# Mutants of a minibinder against a chitin-binding type-3 domain-containing protein

Target, a chitin-binding type-3 domain-containing protein: MTPDEITAAIRRLDDAQFQELLAWVVTPERERRAAQAAVEQAQADLVAELQEAGKLDKPKAVTVEEAIAAPDKVPAWENPLTDHSRMYAKTNVITHNQRFWESTHPGLNAWEPGAHGVDEHIWRDITQQVHPTAPGENTATPGAIPFAPELPVEEGDLIEYEGVTYRVLSAHTTQTYWPPAESPSLFQRT

Starting minibinder, 90 residues: FRRAAKRVYKRLKRAVKNGASPRKVERILRELARVYRKQAESMNIEEIEIFLFLFSAALEWVFSDETDDDLDAIIDDYERALAEYRRRNS

The two are predicted to dock like this:
């Protein structure tokens, strides 16, 4: 059922029916959803406590700062299956399919990074933070800055515009009416 | 352990079903964590992982429409797995 279908059904309710729905949403359903999150957090906290005490092993992972400092030392994602000691905690960073991922899930994370249905509320792709030149998204060289109006630029500066990197041919201040794609005297596509 | 854990899990399920406040749910979860910590004091790492399967399965039961007999079955499965592990490693 789509959000539009739900909205239409709600609009067909009479005032008493709507007030019953609102009361159910505001208290029982909202509290049930909060309880679910609280349970996930409590499970993660218990596992973390046992790991800190040396009573349970930890998955191999690093922090965001460690990944930035030494990207080649970031451990690969390993499927934890059902082993709680192998499931990832919030903020853990690993590699998977040639990208870098940070766990953003408040509970134990056994999800595969980048899999269907796995969004940034579970695993956030942080490859751009770790490797600005990471494979696949564009042909930009390191140091390209996004095109913006009124940006002072020098000959040789690299500017990204609509996914394409351009080299500045002459020093100038950028203008919206001279975008890189339409200004070959000012920008050269790289 | 079984009697204490069952009491807390049943309280948690009732609280969730009745839409209890986050503060009440957190109190019940802290009590559950205390029961688990106490039991884990005498366990090794492998026994603790078996024990955490009970925690996960019982928490799924909390949000289900399943009955108290189903909770008993979950705890029975845990006790069987723990006893089997201990037999193999005694």
């Amino acid at each position: 059922m789509t959000p539009d279908e739900i909205t239409a059904a709600i609009r067909r309710l009479d005032d008493a029916q709507f007030q019953e729905l609102l009361a159910w949403v505001v208290t029982p359903e909202r509290e049930r959803r909060a309880a679910q999150a609280a349970v996930e957090q409590a499970q993660a906290d218990l596992v973390a406590e046992l790991q800190e005490a040396g009573k349970l092993d930890k998955p191999k992972a690093v922090t965001v700062e460690e990944a930035i400092a030494a990207p080649d030392k970031v451990p690969a994602w390993e499927n934890p299956l059902t082993d709680h000691s192998r499931m990832y905690a919030k903020t853990n960073v690993i590699t998977h399919n040639q990208r870098f991922w940070e766990s953003t899930h408040p509970g134990l994370n056994a999800w595969e990074p980048g899999a269907h249905g796995v969004d940034e509320h579970i695993w956030r792709d942080i490859t751009q933070q770790v490797h600005p030149t990471a494979p696949g998204e564009n042909t930009a060289t390191p140091g390209a800055i996004p095109f913006a109006p009124e940006l002072p630029v020098e000959e040789g500066d690299l500017i990204e515009y609509e996914g394409v990197t351009y080299r500045v041919l002459s020093a100038h201040t950028t203008q919206t009416y001279w975008p890189p794609a339409e200004s070959p005297s000012l920008f050269q596509r790289t | 352990f079984r009697r204490a854990a069952k009491r807390v899990y049943k309280r948690l399920k009732r609280a969730v079903k009745n839409g209890a406040s986050p503060r009440k749910v957190e109190r019940i979860l802290r009590e559950l964590a205390r029961v688990y910590r106490k039991q884990a004091e005498s366990m090794n790492i492998e026994e603790i992982e078996i024990f955490l399967f009970l925690f996960s399965a019982a928490l799924e039961w909390v949000f289900s429409d399943e009955t108290d007999d189903d909770l008993d079955a979950i705890i029975d499965d845990y006790e069987r797995a723990l006893a089997e592990y201990r037999r193999r490693n005694s």

The site followed a target helix from Glu31 to Leu50, continued into the loop at Lys55 and Leu56, and took in a separate patch from Thr82 to Ser85. It mixed nonpolar target residues, such as Ala35, Val39 and Leu46, with polar ones, such as Gln43, Asp83 and His84. The binder faced it with helices 2 and 3 and the loop between them.

Each mutant was made from, and compared with, the best design so far, called the template. All structures and binding effects here were computed, and confirming them would take experiments.

## 1. Glu49Leu and Phe63Tyr

Glu49Leu and Phe63Tyr, both in binder helix 3, were predicted to weaken binding and were not kept. Binder Glu49 had hydrogen-bonded to the side chain and backbone of target His84, while Phe63 lay against target Ala35, Gln36 and Val39. A leucine side chain cannot form those bonds, which may have mattered, but the mutant could not be placed reliably on the target.

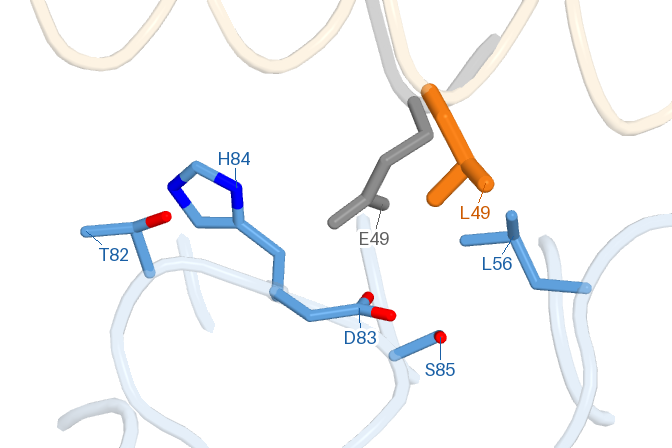
Glu49Leu near target Asp83, His84 and Ser85, with the old side chain gray, the new one orange and target residues blue. Only one of the repeated predictions is pictured each time, with dashes for its possible hydrogen bonds; some don't hold up in repeat predictions, and the text doesn't count them.

## 2. Glu49Arg and Phe53Ile

With Glu49Arg and Phe53Ile in helix 3, predicted binding was about the same, so the template stayed. Arginine replaced a like-charge approach to target Asp83 with salt bridges to target Asp57 and Asp83. However, Ile53 only grazed target His84, where phenylalanine had covered both it and Thr82, and binder residues 40, 41 and 43 lost their backbone hydrogen bonds to target Lys55. Gains and losses may have cancelled.

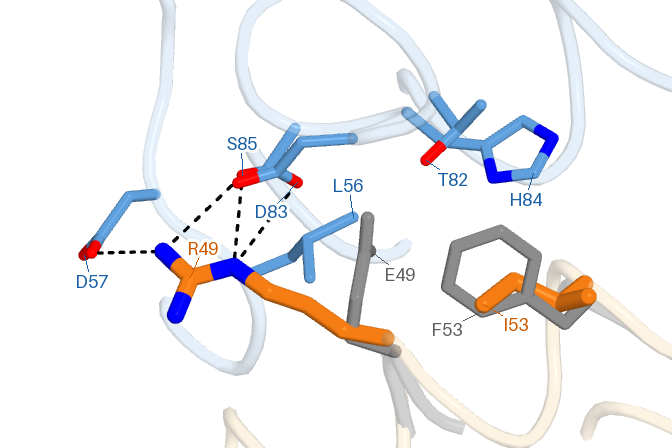
Glu49Arg and Phe53Ile with target Asp57, Thr82, Asp83 and His84.

## 3. Ile45Ala and Phe55Gln

Ile45Ala and Phe55Gln, in helix 3, greatly improved the modelled interface, and this mutant became the template. Ile45 had rested on target Leu56, whereas alanine only brushed that loop. Gln55 kept phenylalanine's contact with target Gln43 but not with Leu46. Reduced contact does not explain the gain. Alanine's preference for helices or a better polar match to target Gln43 may have helped, but their effects were not separated.

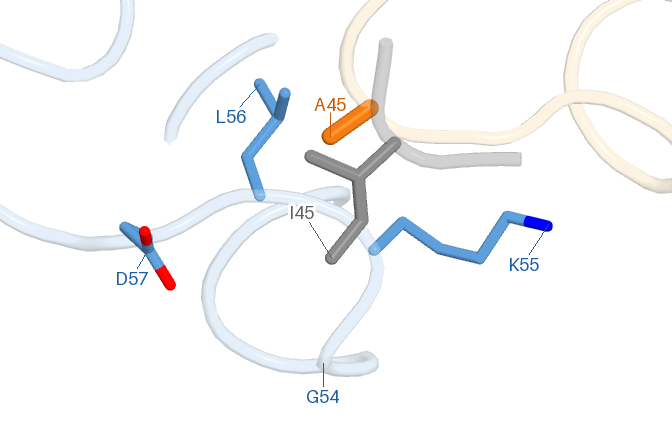
Ile45Ala beside target Lys55 and Leu56.

## 4. Arg37Ile and Glu49Asp

Predicted binding was weaker with Arg37Ile in helix 2 and Glu49Asp in helix 3, and both were dropped. Ile37 touched target Leu46 and Glu49 but could not keep arginine's salt bridge to that glutamate. The shorter binder Asp49 still bonded to target His84 but no longer to Ser85, and binder Ser56 lost its bond to target His84. Either mutation could have been costly.

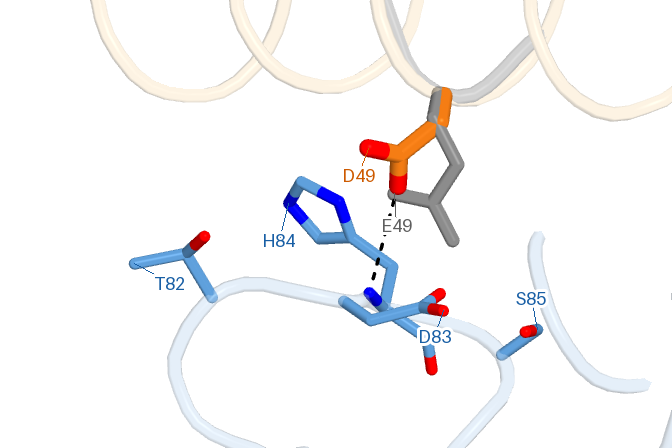
Glu49Asp facing target Asp83, His84 and Ser85.

## 5. Pro22Tyr and Ile48Gln

The modelled interface deteriorated sharply with Pro22Tyr in helix 2 and Ile48Gln in helix 3, leaving the template unchanged. Tyr22 gained a backbone hydrogen bond to target Glu31. Ile48 had nestled against target Lys55 and Leu56, but glutamine met target Leu50 instead. Hydrogen bonds from binder Met43 to target Lys55 and from binder Glu49 to target Ser85 also disappeared, suggesting a looser hold on this end of the site.

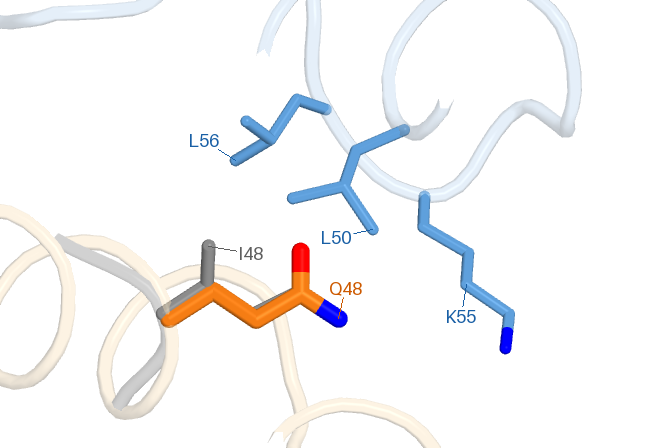
Ile48Gln among target Leu50, Lys55 and Leu56.

## 6. Glu26Leu and Met43Gln

Glu26Leu and Met43Gln left predicted binding essentially unchanged and were not carried forward. Binder position 26, in helix 2, only skimmed target Ala38 with either side chain. Binder loop residue 43 bonded to target Lys55 through its backbone, which glutamine supplied just as methionine had.

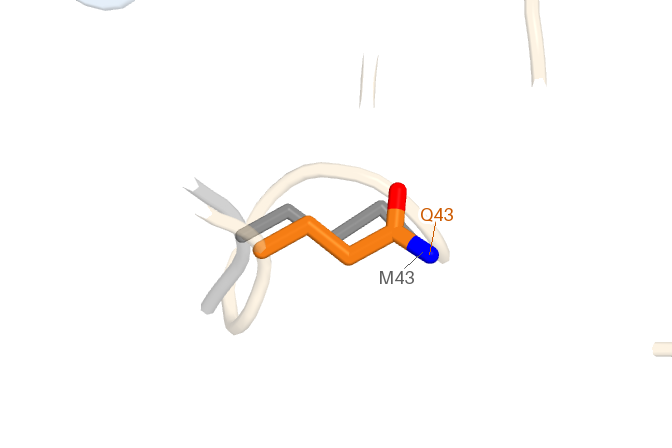
Met43Gln, with no target residue close enough to be drawn.

## 7. Arg37Leu and Leu52Lys

Together, Arg37Leu and Leu52Lys were predicted to weaken binding severely, and the template was retained. No dependable model of the complex emerged, so only the old contacts offered clues. Arg37 had formed the salt bridge to target Glu49, and Leu52, in helix 3, had sat against target Val47 and His84. Removing a charge pair while putting a charge beside a valine was plausibly unfavorable on both counts.

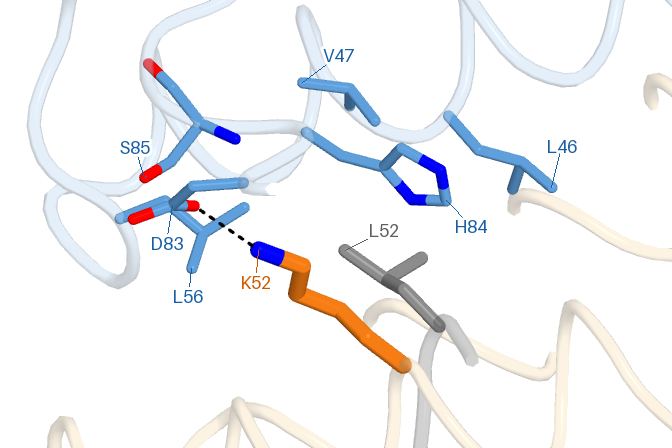
Leu52Lys with target Leu46, Val47, Leu56 and His84.

## 8. Phe63Trp

Phe63Trp alone made predicted binding weaker and was set aside. Tryptophan touched the same target residues as phenylalanine, namely Arg32, Ala35, Gln36 and Val39, but the backbone hydrogen bond to Arg32 was lost. The larger ring may have kept this end of helix 3 from seating as well.

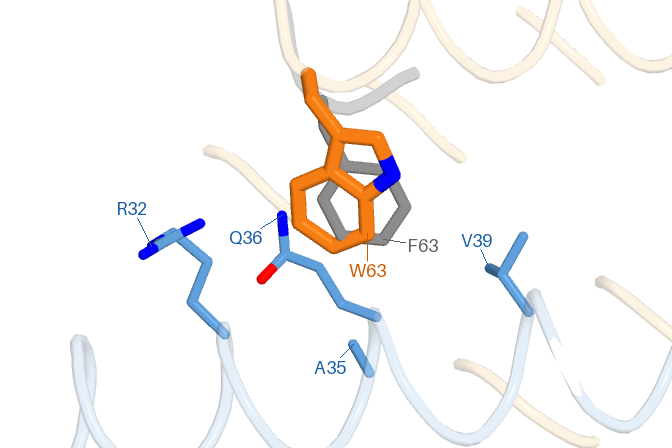
Phe63Trp against target Arg32, Ala35, Gln36 and Val39.

## 9. Pro22Leu and Ser56Asp

Pro22Leu in helix 2 and Ser56Asp in helix 3 were predicted to strengthen binding, and both entered the template. Leucine settled onto target Ala34, which proline had scarcely reached. Asp56 kept serine's hydrogen bonds to target Gln43 and His84 and made fuller contact with the histidine. Added nonpolar contact and a carboxylate's strength as an acceptor were both plausible causes.

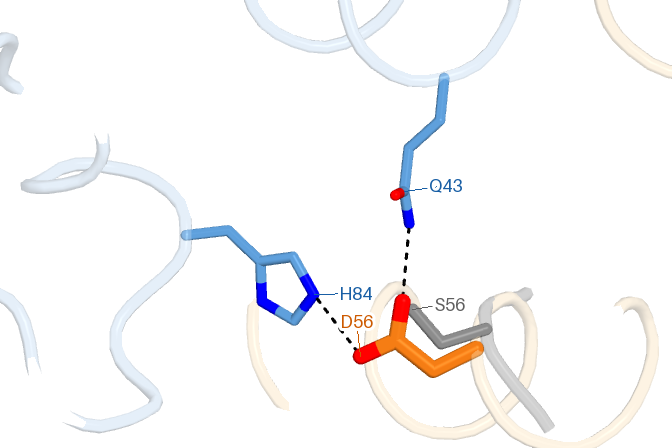
Ser56Asp with target Gln43 and His84.

## 10. Leu22Met and Arg37Lys

The helix 2 mutations Leu22Met and Arg37Lys made little difference to predicted binding, so the template stood. Methionine reached target Ala35 as well as Ala34, while lysine preserved the salt bridge to target Glu49 and touched target Leu46. In exchange, binder Val25 left target Ala35, and Phe63 lost its backbone bond to target Arg32. Both mutations conserved side-chain character, which probably made them tolerable.

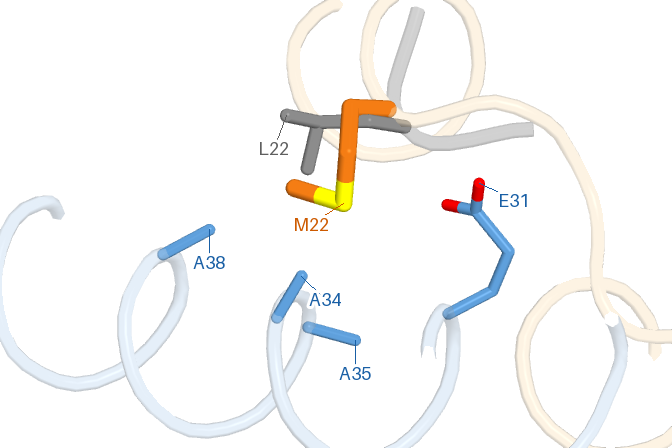
Leu22Met near target Glu31, Ala34, Ala35 and Ala38.

## 11. Gly19Leu and Arg37Asn

Predicted binding was far weaker with Gly19Leu, in the loop before helix 2, and Arg37Asn; neither was kept. Gly19 had lightly touched target Glu31 and Arg37 had paired with target Glu49, but neither replacement held a lasting contact. The binder shifted: its Leu22, Val25 and Leu29 lost contacts with target alanines, while its Phe1, Arg7 and Val8 engaged the target helix. Losing the salt bridge or glycine's backbone freedom could have caused the move.

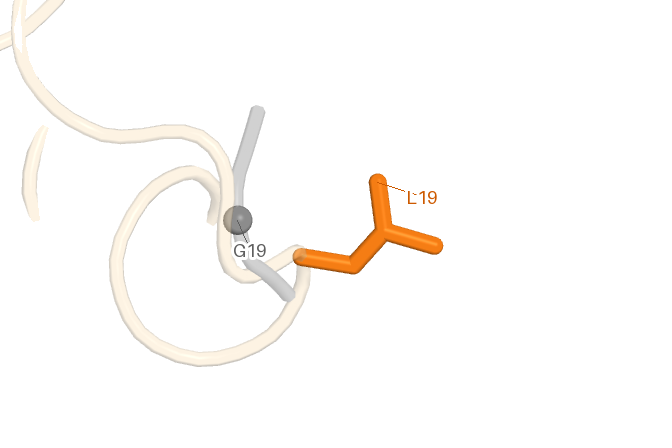
Gly19Leu, with the old binder laid onto the new pose and no target residue close enough to be drawn.

## 12. Leu52Gln and Phe63Trp

With Leu52Gln and Phe63Trp in helix 3, the modelled interface deteriorated greatly, and the mutant was discarded. Gln52 stayed on target His84 but lost Val47, and Trp63 retained only target Ala35 and Gln36. Binder Glu49 also lost its hydrogen bonds to target His84. Phe63Trp alone had cost less, albeit in an earlier template, suggesting that a polar residue at binder position 52 added to the damage.

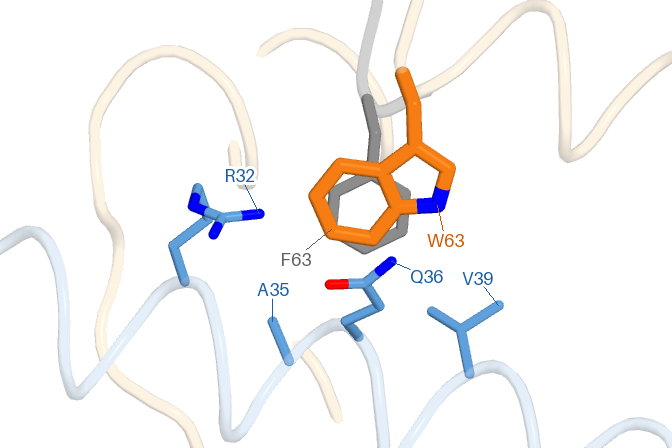
Phe63Trp alongside target Arg32, Ala35, Gln36 and Val39.

## 13. Leu22Val and Glu49Asp

Leu22Val with Glu49Asp was predicted to weaken binding, and the template remained. Valine kept leucine's contact with target Ala34. Binder Asp49 lost glutamate's hydrogen bonds to target His84 and Ser85 yet stayed near the negative target Asp83. The template's hydrogen bond from binder Gln55 to target Gln43 also went. Aspartate seemed to keep the repulsion while lacking the reach to compensate for it.

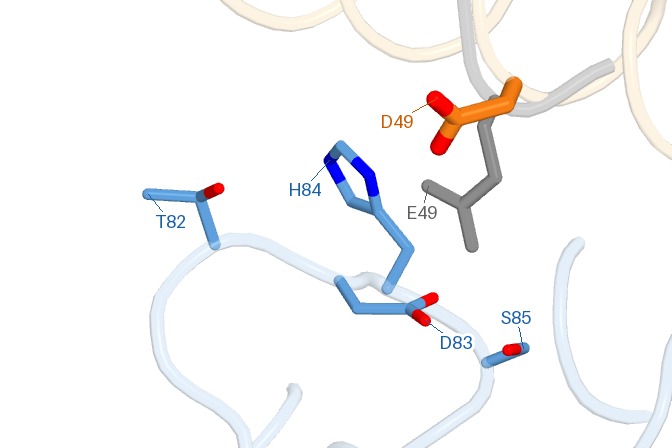
Glu49Asp beside target Thr82, Asp83, His84 and Ser85.

## 14. Ala45Val

Ala45Val, early in helix 3, made predicted binding much weaker and was not adopted. Both side chains made only glancing contact with target Lys55 and Leu56, so local contacts did not explain the result. Further along, binder Glu49, Gln55 and Phe63 lost interactions with target Asp83, Gln43 and Arg32, respectively. A beta-branched residue may have disturbed the helix or its seating, an idea that also fits the original isoleucine.

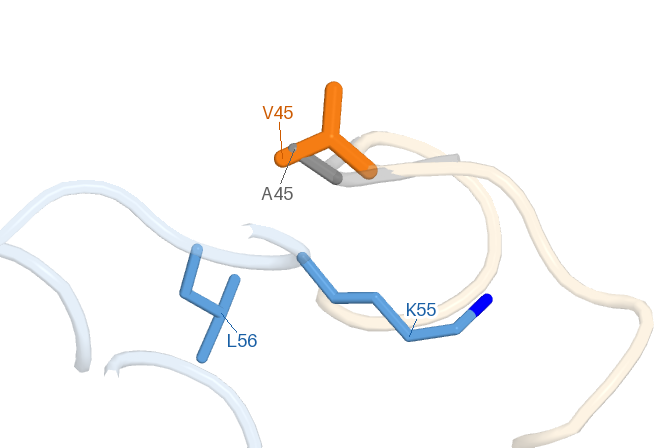
Ala45Val next to target Lys55 and Leu56.

## 15. Glu49Arg

The modelled interface deteriorated with Glu49Arg alone, so the binder kept its glutamate. Arginine formed a salt bridge with target Asp83 but gave up the hydrogen bonds to target His84 and Ser85, and binder Gln55 and Phe63 lost hydrogen bonds too. Glutamate's network was apparently worth more than the charge pair. The neutral result in mutant 2 had involved a second mutation and a different template.

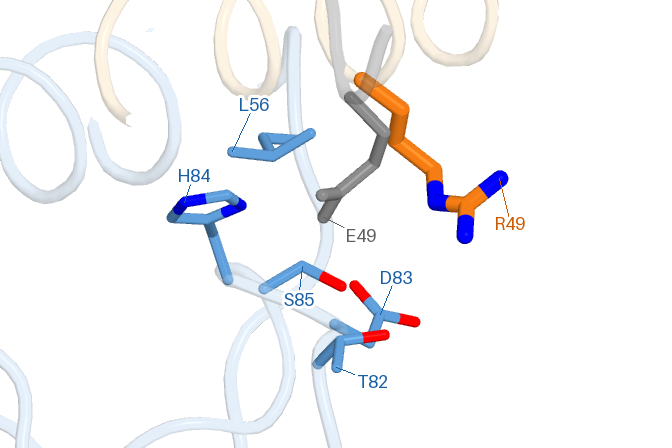
Glu49Arg facing target Asp83, His84 and Ser85.

## 16. Glu26Thr and Asp56Leu

Glu26Thr and Asp56Leu were predicted to weaken binding greatly and were left out. Binder position 26 had no persistent target contact before or after, which pointed to position 56 as the likelier cause. Leucine there could not reproduce aspartate's hydrogen bonds to target Gln43 and His84 and hardly reached Gln43. Neighboring binder Gln55 lost its bond to that glutamine as well.

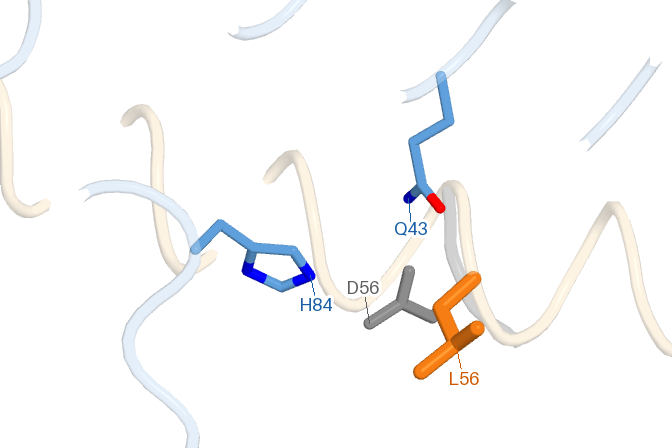
Asp56Leu near target Gln43 and His84.

## 17. Leu22Phe and Phe63Lys

Predicted binding was much weaker after Leu22Phe and Phe63Lys, and the template did not change. Phe22 leaned on target Ala38 instead of Ala34. Lys63 kept just a faint contact with target Gln36, abandoning the rest of the ring's footprint and the backbone bond to target Arg32. That loss was the likelier cause, although neither mutation was tested alone.

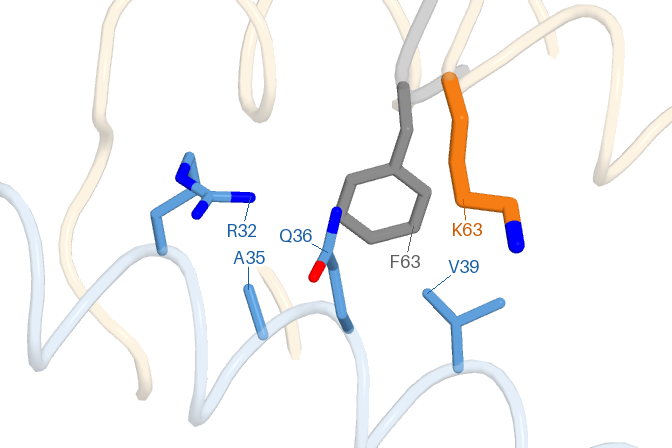
Phe63Lys with target Arg32, Ala35, Gln36 and Val39.

## 18. Leu59Asn

The modelled interface improved with Leu59Asn in helix 3, and the mutation was kept. Asparagine lay against target Val39 just as leucine had, so the contacts offered no clear explanation. A compact amide may have suited the border between target Val39 and polar Gln43, though it formed no hydrogen bond to the target in the model.

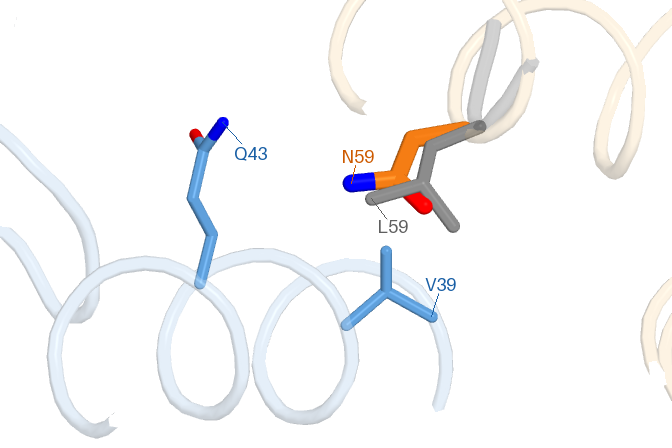
Leu59Asn beside target Val39 and Gln43.

## The best design and what the predictions favor

Mutant 18 was the best design overall: FRRAAKRVYKRLKRAVKNGASLRKVERILRELARVYRKQAESMNAEEIEIFLFLQDAANEWVFSDETDDDLDAIIDDYERALAEYRRRNS

It carried Pro22Leu, Ile45Ala, Phe55Gln, Ser56Asp and Leu59Asn. Its predicted binding was far stronger than that of the starting design, and its interface was modelled with confidence.

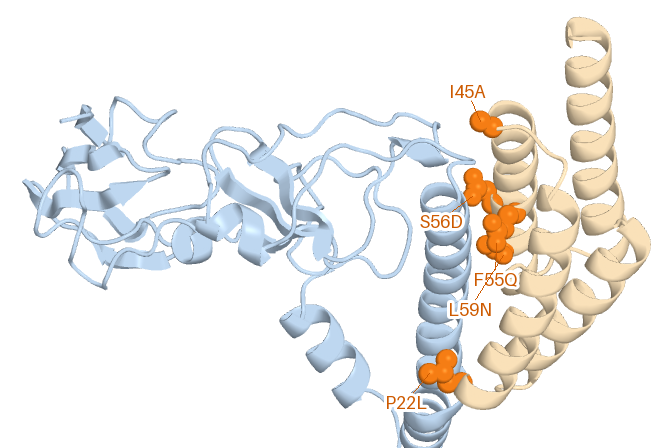
The final complex, with the target pale blue, the binder pale orange and side chains that differ from the start as orange spheres.

Along the target helix and adjoining loop, the predictions favor nonpolar binder residues: leucine or perhaps methionine at 22, Ile48, Leu52 and Phe63, where tryptophan did worse. Binder Val25, Leu29, Tyr36 and Phe53 also lined the interface but were never varied. A positive residue at binder position 37 appears to suit target Glu49, while the backbone of binder residues 41 and 43 holds target Lys55.

Around target Gln43, His84 and Ser85, the predictions favor hydrogen-bonding side chains of suitable length, namely binder Glu49, Gln55 and Asp56, with Asn59 alongside and a small alanine at 45. They argue against valine at 45 and against trading glutamate's hydrogen bonds at 49 for a salt bridge. With less certainty, because the mutations came in pairs, they also disfavor shortening binder Glu49, removing the charge at 37, putting leucine at 49 or 56, and placing polar or charged residues at 48, 52 or 63.